# Fitting an antibody to a patch of mixed charge

When a protein surface carries positive and negative side chains next to each other, a binder has to accommodate both within a very small space. It must also make up for the water it strips from them. That is the problem on our target, a 3-hydroxyacyl-ACP dehydratase from unclassified Desulfobacterales, where the site spans a helix, a charged loop and neighboring strands.

The target sequence: MHPLEQRIAAAMRDKPRIEPNGFVSGRFFFHKDFIGFSGHFPGYPILPACVQIASAFFLIRKTTPSGLFPTLLEKAKFILEIHPEDEVRIDCTRLPESGQEAWKAAVYSGKDLAATFHLTFQKAGGDHE

The starting antibody Fv: VH: EVQLVQSGPELKKPGASVKVSCKASGYTFTDYNMNWVRQAPGQGLEWMGWINTGTGKATYADDFKGRFVFSLDTSVSTAYLQISSLKAEDTAVYYCEREDYKSNWGQGTLVTVSS VL: DIQVTQSPSSLSASVGDRVTITCITSTDDLVVINWYQQKPGKVPKLLISGNEYLQPGVPSRFSGSGSGTDFTLTISSLQPEDVATYYCLQFDDTPDTFGQGTKVEIK

Co-folded model of the target and the binder:
């Protein structure tokens, strides 16, 4: 996944904003020539759900240098289409009540909520549950 | 219209301190990190670091850890660079720059350190 | 920290020439390069972000390319208004690093 991750990094508008207590936010600008629009869809480019999820994962990994292994995606809602050159913000919040590394992601197009989903991880070198 | 207006030029002696201000307007100040960049006369650009305007956390490049301090006053949308124990080699133009792909730069502040 | 080596330090070319400026980074891990133009007495101006994405209002004769450790700014047909110093900047969540700059002049 190195090529997609590199293209996600190149789409960042500024450095991720990381706060104590499990919050990270990143802003993105996916140029009209971004590879993720290739074939999705001819004449009507839409930012793929997998790119939105990969972008959230990219941000969450910034909070845990030792590494995270994704184990679950759930509660996904894709509410609005995101088009080339929309101003995108992704806010990721750690869910503190979980015994697992669980995060909520919210994807915004401008001020409008475009998607939400939950990602659960296992830490690298952590327990086997 | 995004604007970054910096304080005026400073003439200082070695060992003194200086505080450069960068007042932002035309956007929500706490939504964008603020970068600081140095350019010595006739030299290239040096990236000094940034401050997260939402949290106040500063990150410094290795050469700028110590005598260089970034700070904020969010009530007046202003970022500050303070340099202590000034040396002749600190003579430079100091820029603030709003971190975004639509890069916006302050006009620069010349700090001259001379005996 | 990441080191960025920019070459050449200066060049002189004729109007209409193809000009190539190179930045080489000390790491290949998720390197993102922005390119800036600084005309004498002016503040720097962002030309290209994200290795290859041309900023609005920047002439199409400017292009950026590269991956891994090698990144290039190209001016396909040099114009008199392109006289400036050009800088690459590696951009990520570690301390950023400018290249030393390339001064471009017209013969």

Residues are numbered sequentially along each chain, not by an antibody numbering scheme. All structures and binding outcomes here are computed, and none has been measured.

## 1. Heavy-chain Asp31→Gln / light-chain Asp96→Phe

As far as predicted binding goes, this pair is severely detrimental. In the starting design, Asp31 in CDR-H1 makes backbone hydrogen bonds with target Arg17 and Arg27, while Asp96 in CDR-L3 forms a salt bridge with target Lys15. The candidate has no reliable pose. Losing a lysine's counter-charge is a plausible cause, but either edit could be responsible. Both are dropped.

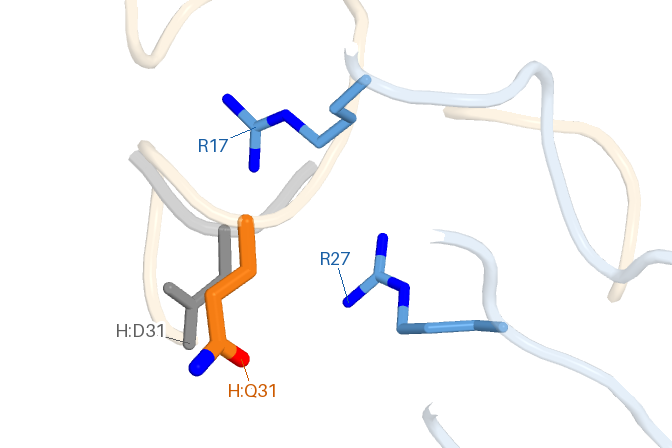
Heavy-chain Asp31→Gln laid onto the starting pose near target Arg17 and Arg27, with the old side chain gray, the new one orange and target residues blue. Throughout, dashed lines are the polar contacts of just the one model drawn; a bond that most other predictions lack is treated as absent in the text.

## 2. Heavy-chain Glu99→Asn

With this CDR-H3 edit, modelled binding improves greatly. Glu99 forms a salt bridge with target Lys15 but also sits against the negative target Asp14. Neutral Asn instead hydrogen-bonds to the backbone of target Arg13, and heavy-chain Asn33 gains hydrogen bonds to Asp14. Relief from repulsion seems to outweigh losing both the Lys15 bridge and one between heavy-chain Asp100 and Arg13. This becomes the best design so far.

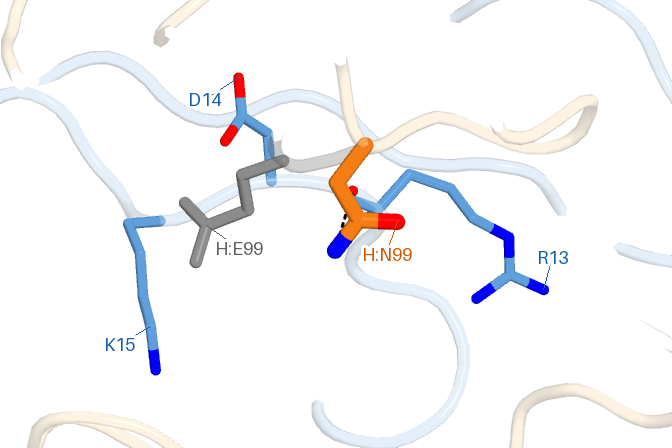
Heavy-chain Glu99→Asn with target Arg13, Asp14 and Lys15.

## 3. Light-chain Leu30→Ala

The model suggests that this edit leaves affinity lower than before. Leu30 in CDR-L1 rests against Glu5 and Gln6 of the target helix, whereas Ala contacts target Met1. Heavy-chain Asn99 also loses its bond to target Arg13. A methyl group is probably too small to cover the helix, and Leu stays.

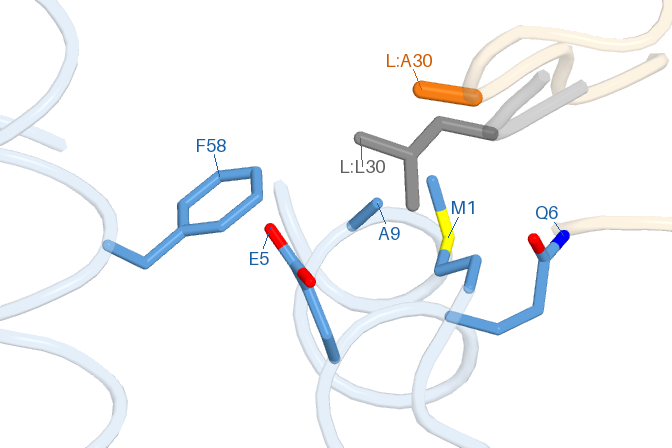
Light-chain Leu30→Ala with target Met1, Glu5, Gln6, Ala9 and Phe58.

## 4. Heavy-chain Thr30→Pro

Predicted engagement of the target is comparable to the best design so far. This CDR-H1 position hydrogen-bonds to target Arg17 through its backbone, and proline preserves that bond, which may explain why the side chain matters little. Thr is retained.

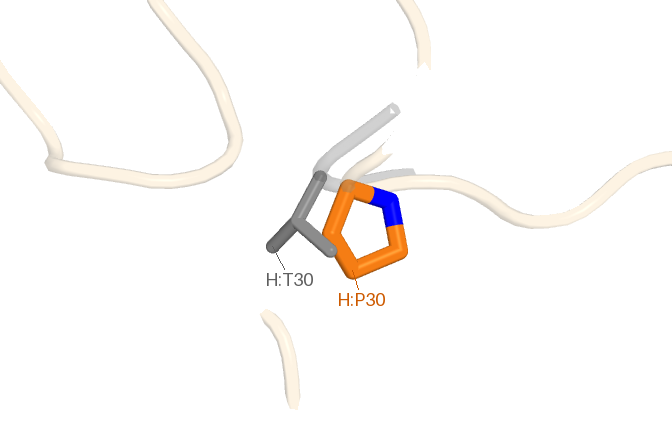
Heavy-chain Thr30→Pro, with no target residue near enough to draw.

## 5. Heavy-chain Asn52→Asp / light-chain Val31→Thr

For computed binding, these edits are highly detrimental. In CDR-H2, Asp52 turns a hydrogen bond with target Arg17 into a salt bridge, but heavy-chain Asn33 and Thr53 lose their own bonds to that arginine. In CDR-L1, Thr31 keeps the backbone bond to target Gln6, while light-chain Asp93 loses its packing against target Lys62. The disturbed Arg17 network may be the cost, though neither edit is tested alone. Neither is kept.

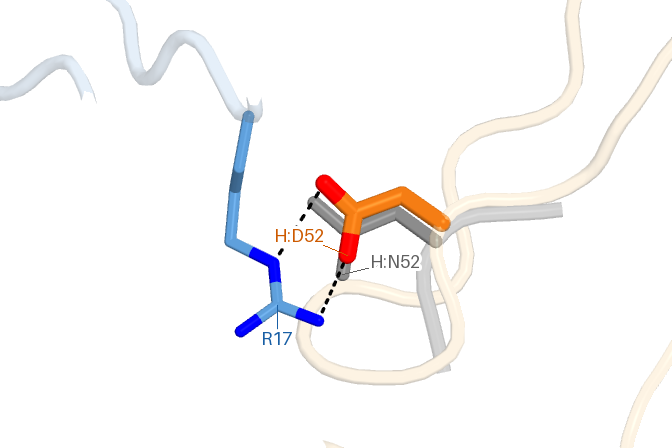
Heavy-chain Asn52→Asp with target Arg17.

## 6. Heavy-chain Asp100→Thr

Here predicted binding improves. Asp100 in CDR-H3 now only grazes target Arg13, and so does Thr. The differences lie nearby: heavy-chain Tyr32 settles against target Glu87, and heavy-chain Asn99 trades its Arg13 bond for a backbone-to-backbone bond with target Asp14. An acid without its salt bridge may be a burden on this loop. Thr100 joins Asn99 in the best design so far.

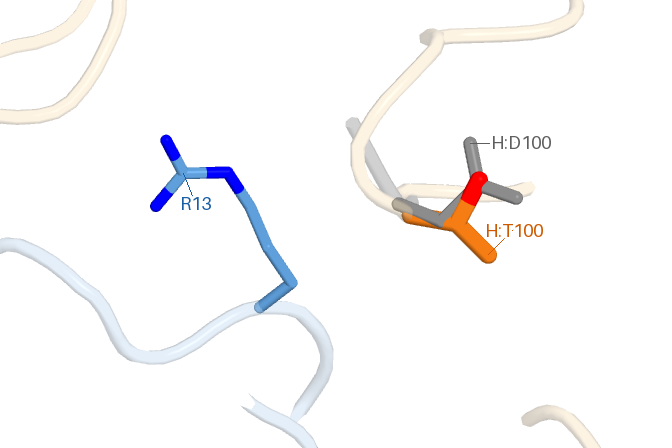
Heavy-chain Asp100→Thr with target Arg13.

## 7. Heavy-chain Asn99→Arg / light-chain Pro95→Leu

The model puts affinity higher than before. Arg99 lies against target Arg13 and Asp14, despite the positive charges of Arg13 and Lys15 close by. Heavy-chain Asn35 replaces Asn33 in hydrogen bonding to Asp14, while heavy-chain Thr100 reaches target Phe29 and heavy-chain Ser103 bonds to Arg13. Position 95 in CDR-L3 only brushes target Lys15, as either Pro or Leu.

Arg may suit the spot beside Asp14 that Glu did not, but the credit belongs to the pair. Both edits carry forward.

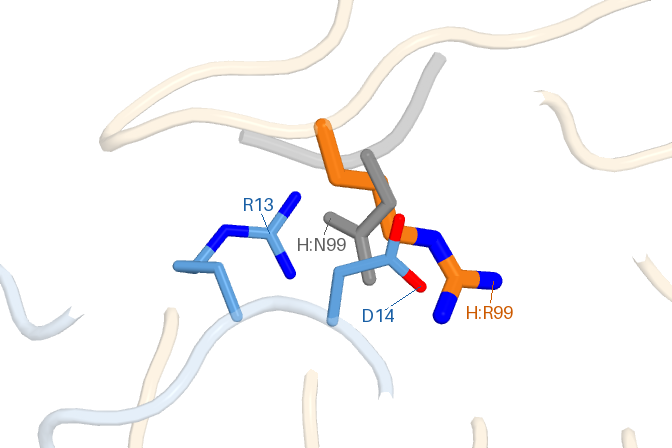
Heavy-chain Asn99→Arg with target Arg13 and Asp14.

## 8. Heavy-chain Asn33→Asp / light-chain Asp92→Asn

Modelled engagement falls far below the best design so far. Asn33 in CDR-H1 touches target Asp14 and hydrogen-bonds to target Arg17 and the Lys15 backbone. Asp gains a salt bridge with Arg17 but brings negative charge up to Asp14, and heavy-chain Asn35 and Asn52 lose their bonds to the target. In CDR-L3, Asn92 loses a backbone bond to Lys15. Repulsion is a reasonable suspect, though the edits cannot be separated. Both are discarded.

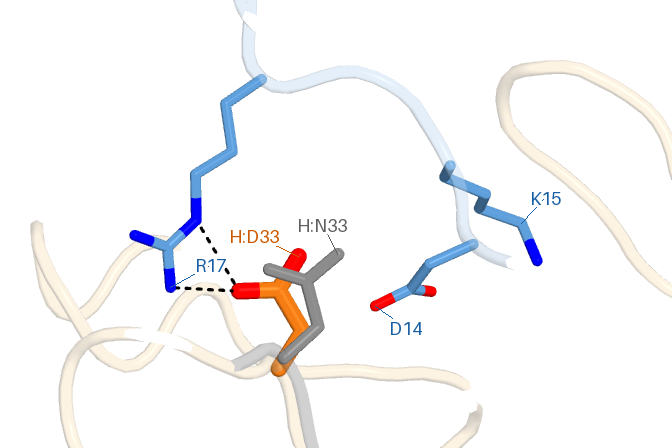
Heavy-chain Asn33→Asp with target Asp14, Lys15 and Arg17.

## 9. Light-chain Gly50→Gln

This edit is detrimental to predicted binding. Gly50 in CDR-L2 hardly meets target Ala10, while Gln hydrogen-bonds to the backbones of target Ala10, Ala11 and Phe29. However, heavy-chain Asn35 loses its bond to target Asp14, and heavy-chain Arg99 comes away from target Arg13. The added bulk may shift the antibody off the charged loop. Gly stays.

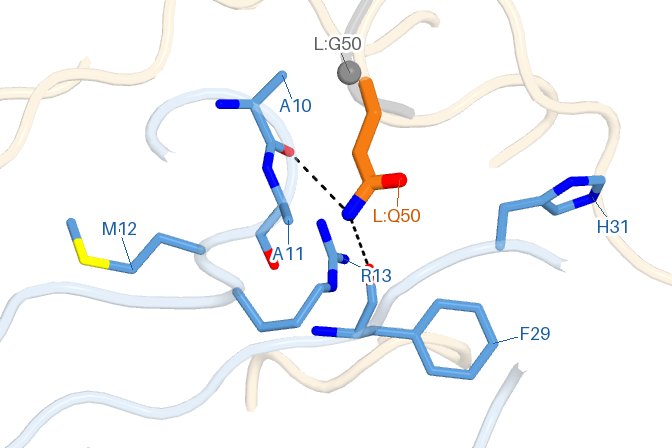
Light-chain Gly50→Gln with target Ala10, Ala11, Met12, Arg13, Phe29 and His31.

## 10. Heavy-chain Asn52→Phe / heavy-chain Thr100→Asp

With these edits, computed binding worsens sharply. Phe52 still lies against target Arg17 but cannot hydrogen-bond through its side chain, and heavy-chain Thr30 and Asn33 lose their Arg17 bonds too. Asp100 forms a salt bridge with target Arg13, but gives up target Phe29 and sits near the negative target Glu87. That fits the earlier preference for Thr, though either edit could account for much of the drop. Neither survives.

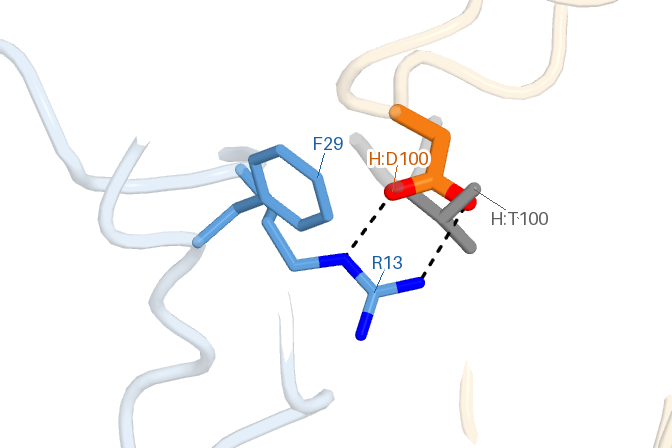
Heavy-chain Thr100→Asp with target Arg13 and Phe29.

## 11. Heavy-chain Trp50→Leu

The model leaves affinity about where it was. Both side chains at this CDR-H2 position lie against target Lys15, so a smaller hydrophobic group seems sufficient. Hydrogen bonding to target Asp14 passes from heavy-chain Asn35 back to Asn33, and heavy-chain Asp31 gains a salt bridge with target Arg27. With no net gain, Trp remains.

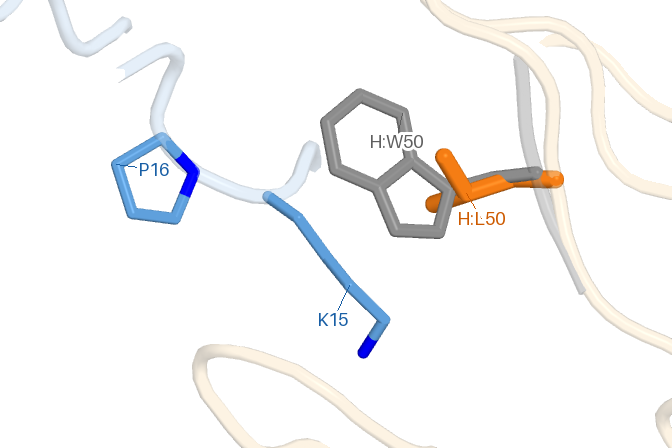
Heavy-chain Trp50→Leu with target Lys15 and Pro16.

## 12. Light-chain Asp92→Met

Predicted engagement matches the best design so far. Met keeps the backbone hydrogen bond to target Lys15, so the charge here appears dispensable. This points toward heavy-chain Asp33 as the trouble in candidate 8, without proving it. Asp92 is left in place.

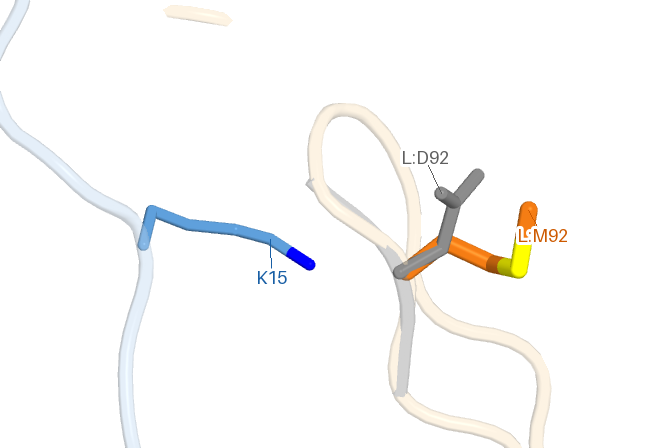
Light-chain Asp92→Met with target Lys15.

## 13. Heavy-chain Thr55→Val

For modelled binding, this edit is neutral. Thr and the similarly shaped Val both make only glancing contact with target Glu19 from CDR-H2, so the hydroxyl probably contributes little. Thr stays.

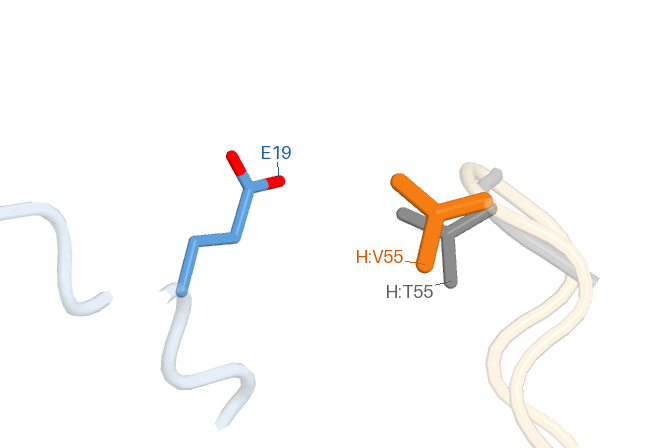
Heavy-chain Thr55→Val with target Glu19.

## 14. Heavy-chain Asn33→Trp / light-chain Asp29→Val

Predicted binding worsens greatly with this pair, and no dependable pose emerges. Asn33 sits among target Asp14, Lys15 and Arg17, while Asp29 in CDR-L1 has no consistent target contact. A large indole crowding that polar junction is the likelier cause, though it is not tested alone. Both edits are dropped.

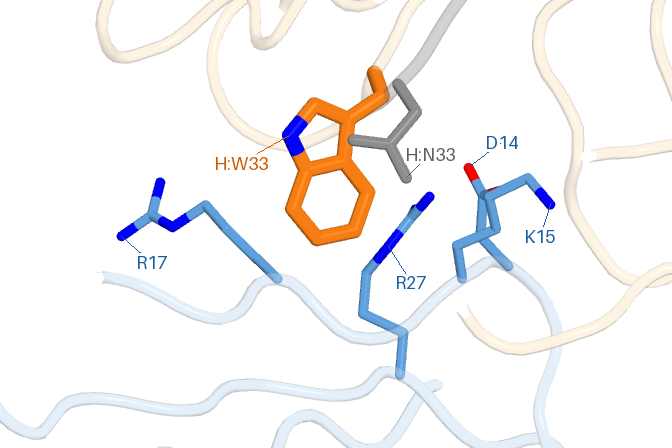
Heavy-chain Asn33→Trp with target Asp14, Lys15, Arg17 and Arg27.

## What the target wants

The best design overall is candidate 7, with heavy-chain Glu99→Arg / heavy-chain Asp100→Thr / light-chain Pro95→Leu relative to the start. Its interface is confidently modelled, and its predicted binding is far better than the starting design's.

The final sequence: VH: EVQLVQSGPELKKPGASVKVSCKASGYTFTDYNMNWVRQAPGQGLEWMGWINTGTGKATYADDFKGRFVFSLDTSVSTAYLQISSLKAEDTAVYYCERRTYKSNWGQGTLVTVSS VL: DIQVTQSPSSLSASVGDRVTITCITSTDDLVVINWYQQKPGKVPKLLISGNEYLQPGVPSRFSGSGSGTDFTLTISSLQPEDVATYYCLQFDDTLDTFGQGTKVEIK

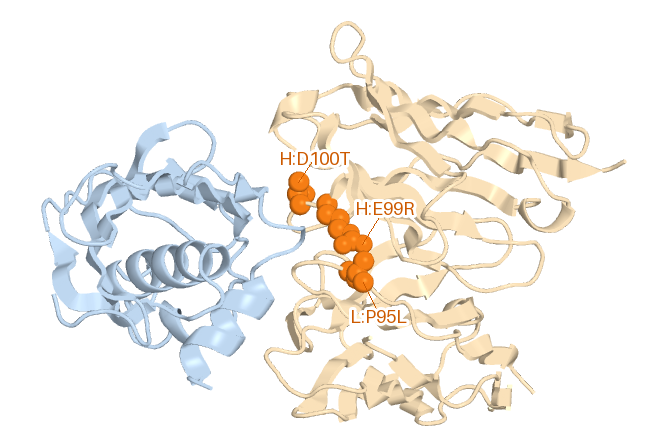
The final complex, with the target pale blue, the antibody pale orange and side chains that differ from the start as orange spheres.

The predictions center on the target's Arg13–Asp14–Lys15 loop and nearby Arg17. They favor Asn or Arg over Glu at heavy-chain position 99, with Arg tested only alongside light-chain Leu95, and neutral Thr over Asp at heavy-chain position 100. They also support keeping small, neutral hydrogen-bonding groups at heavy-chain Asn33 and Asn52, although that evidence comes from paired edits.

Around this center, the favored design pairs light-chain Asp96 with target Lys15 and light-chain Asp93 with target Lys62, and lays light-chain Phe91 along the loop. Against the target helix, it prefers Leu to Ala at light-chain position 30 and Gly to Gln at light-chain position 50. Heavy-chain positions 30, 50 and 55 and light-chain position 92 each tolerate a replacement.

The predictions argue against acids near target Asp14 or Glu87, and against bulk that disturbs the contacts with the charged loop. On this surface, a new salt bridge or hydrogen bond has to be weighed against the contacts it displaces.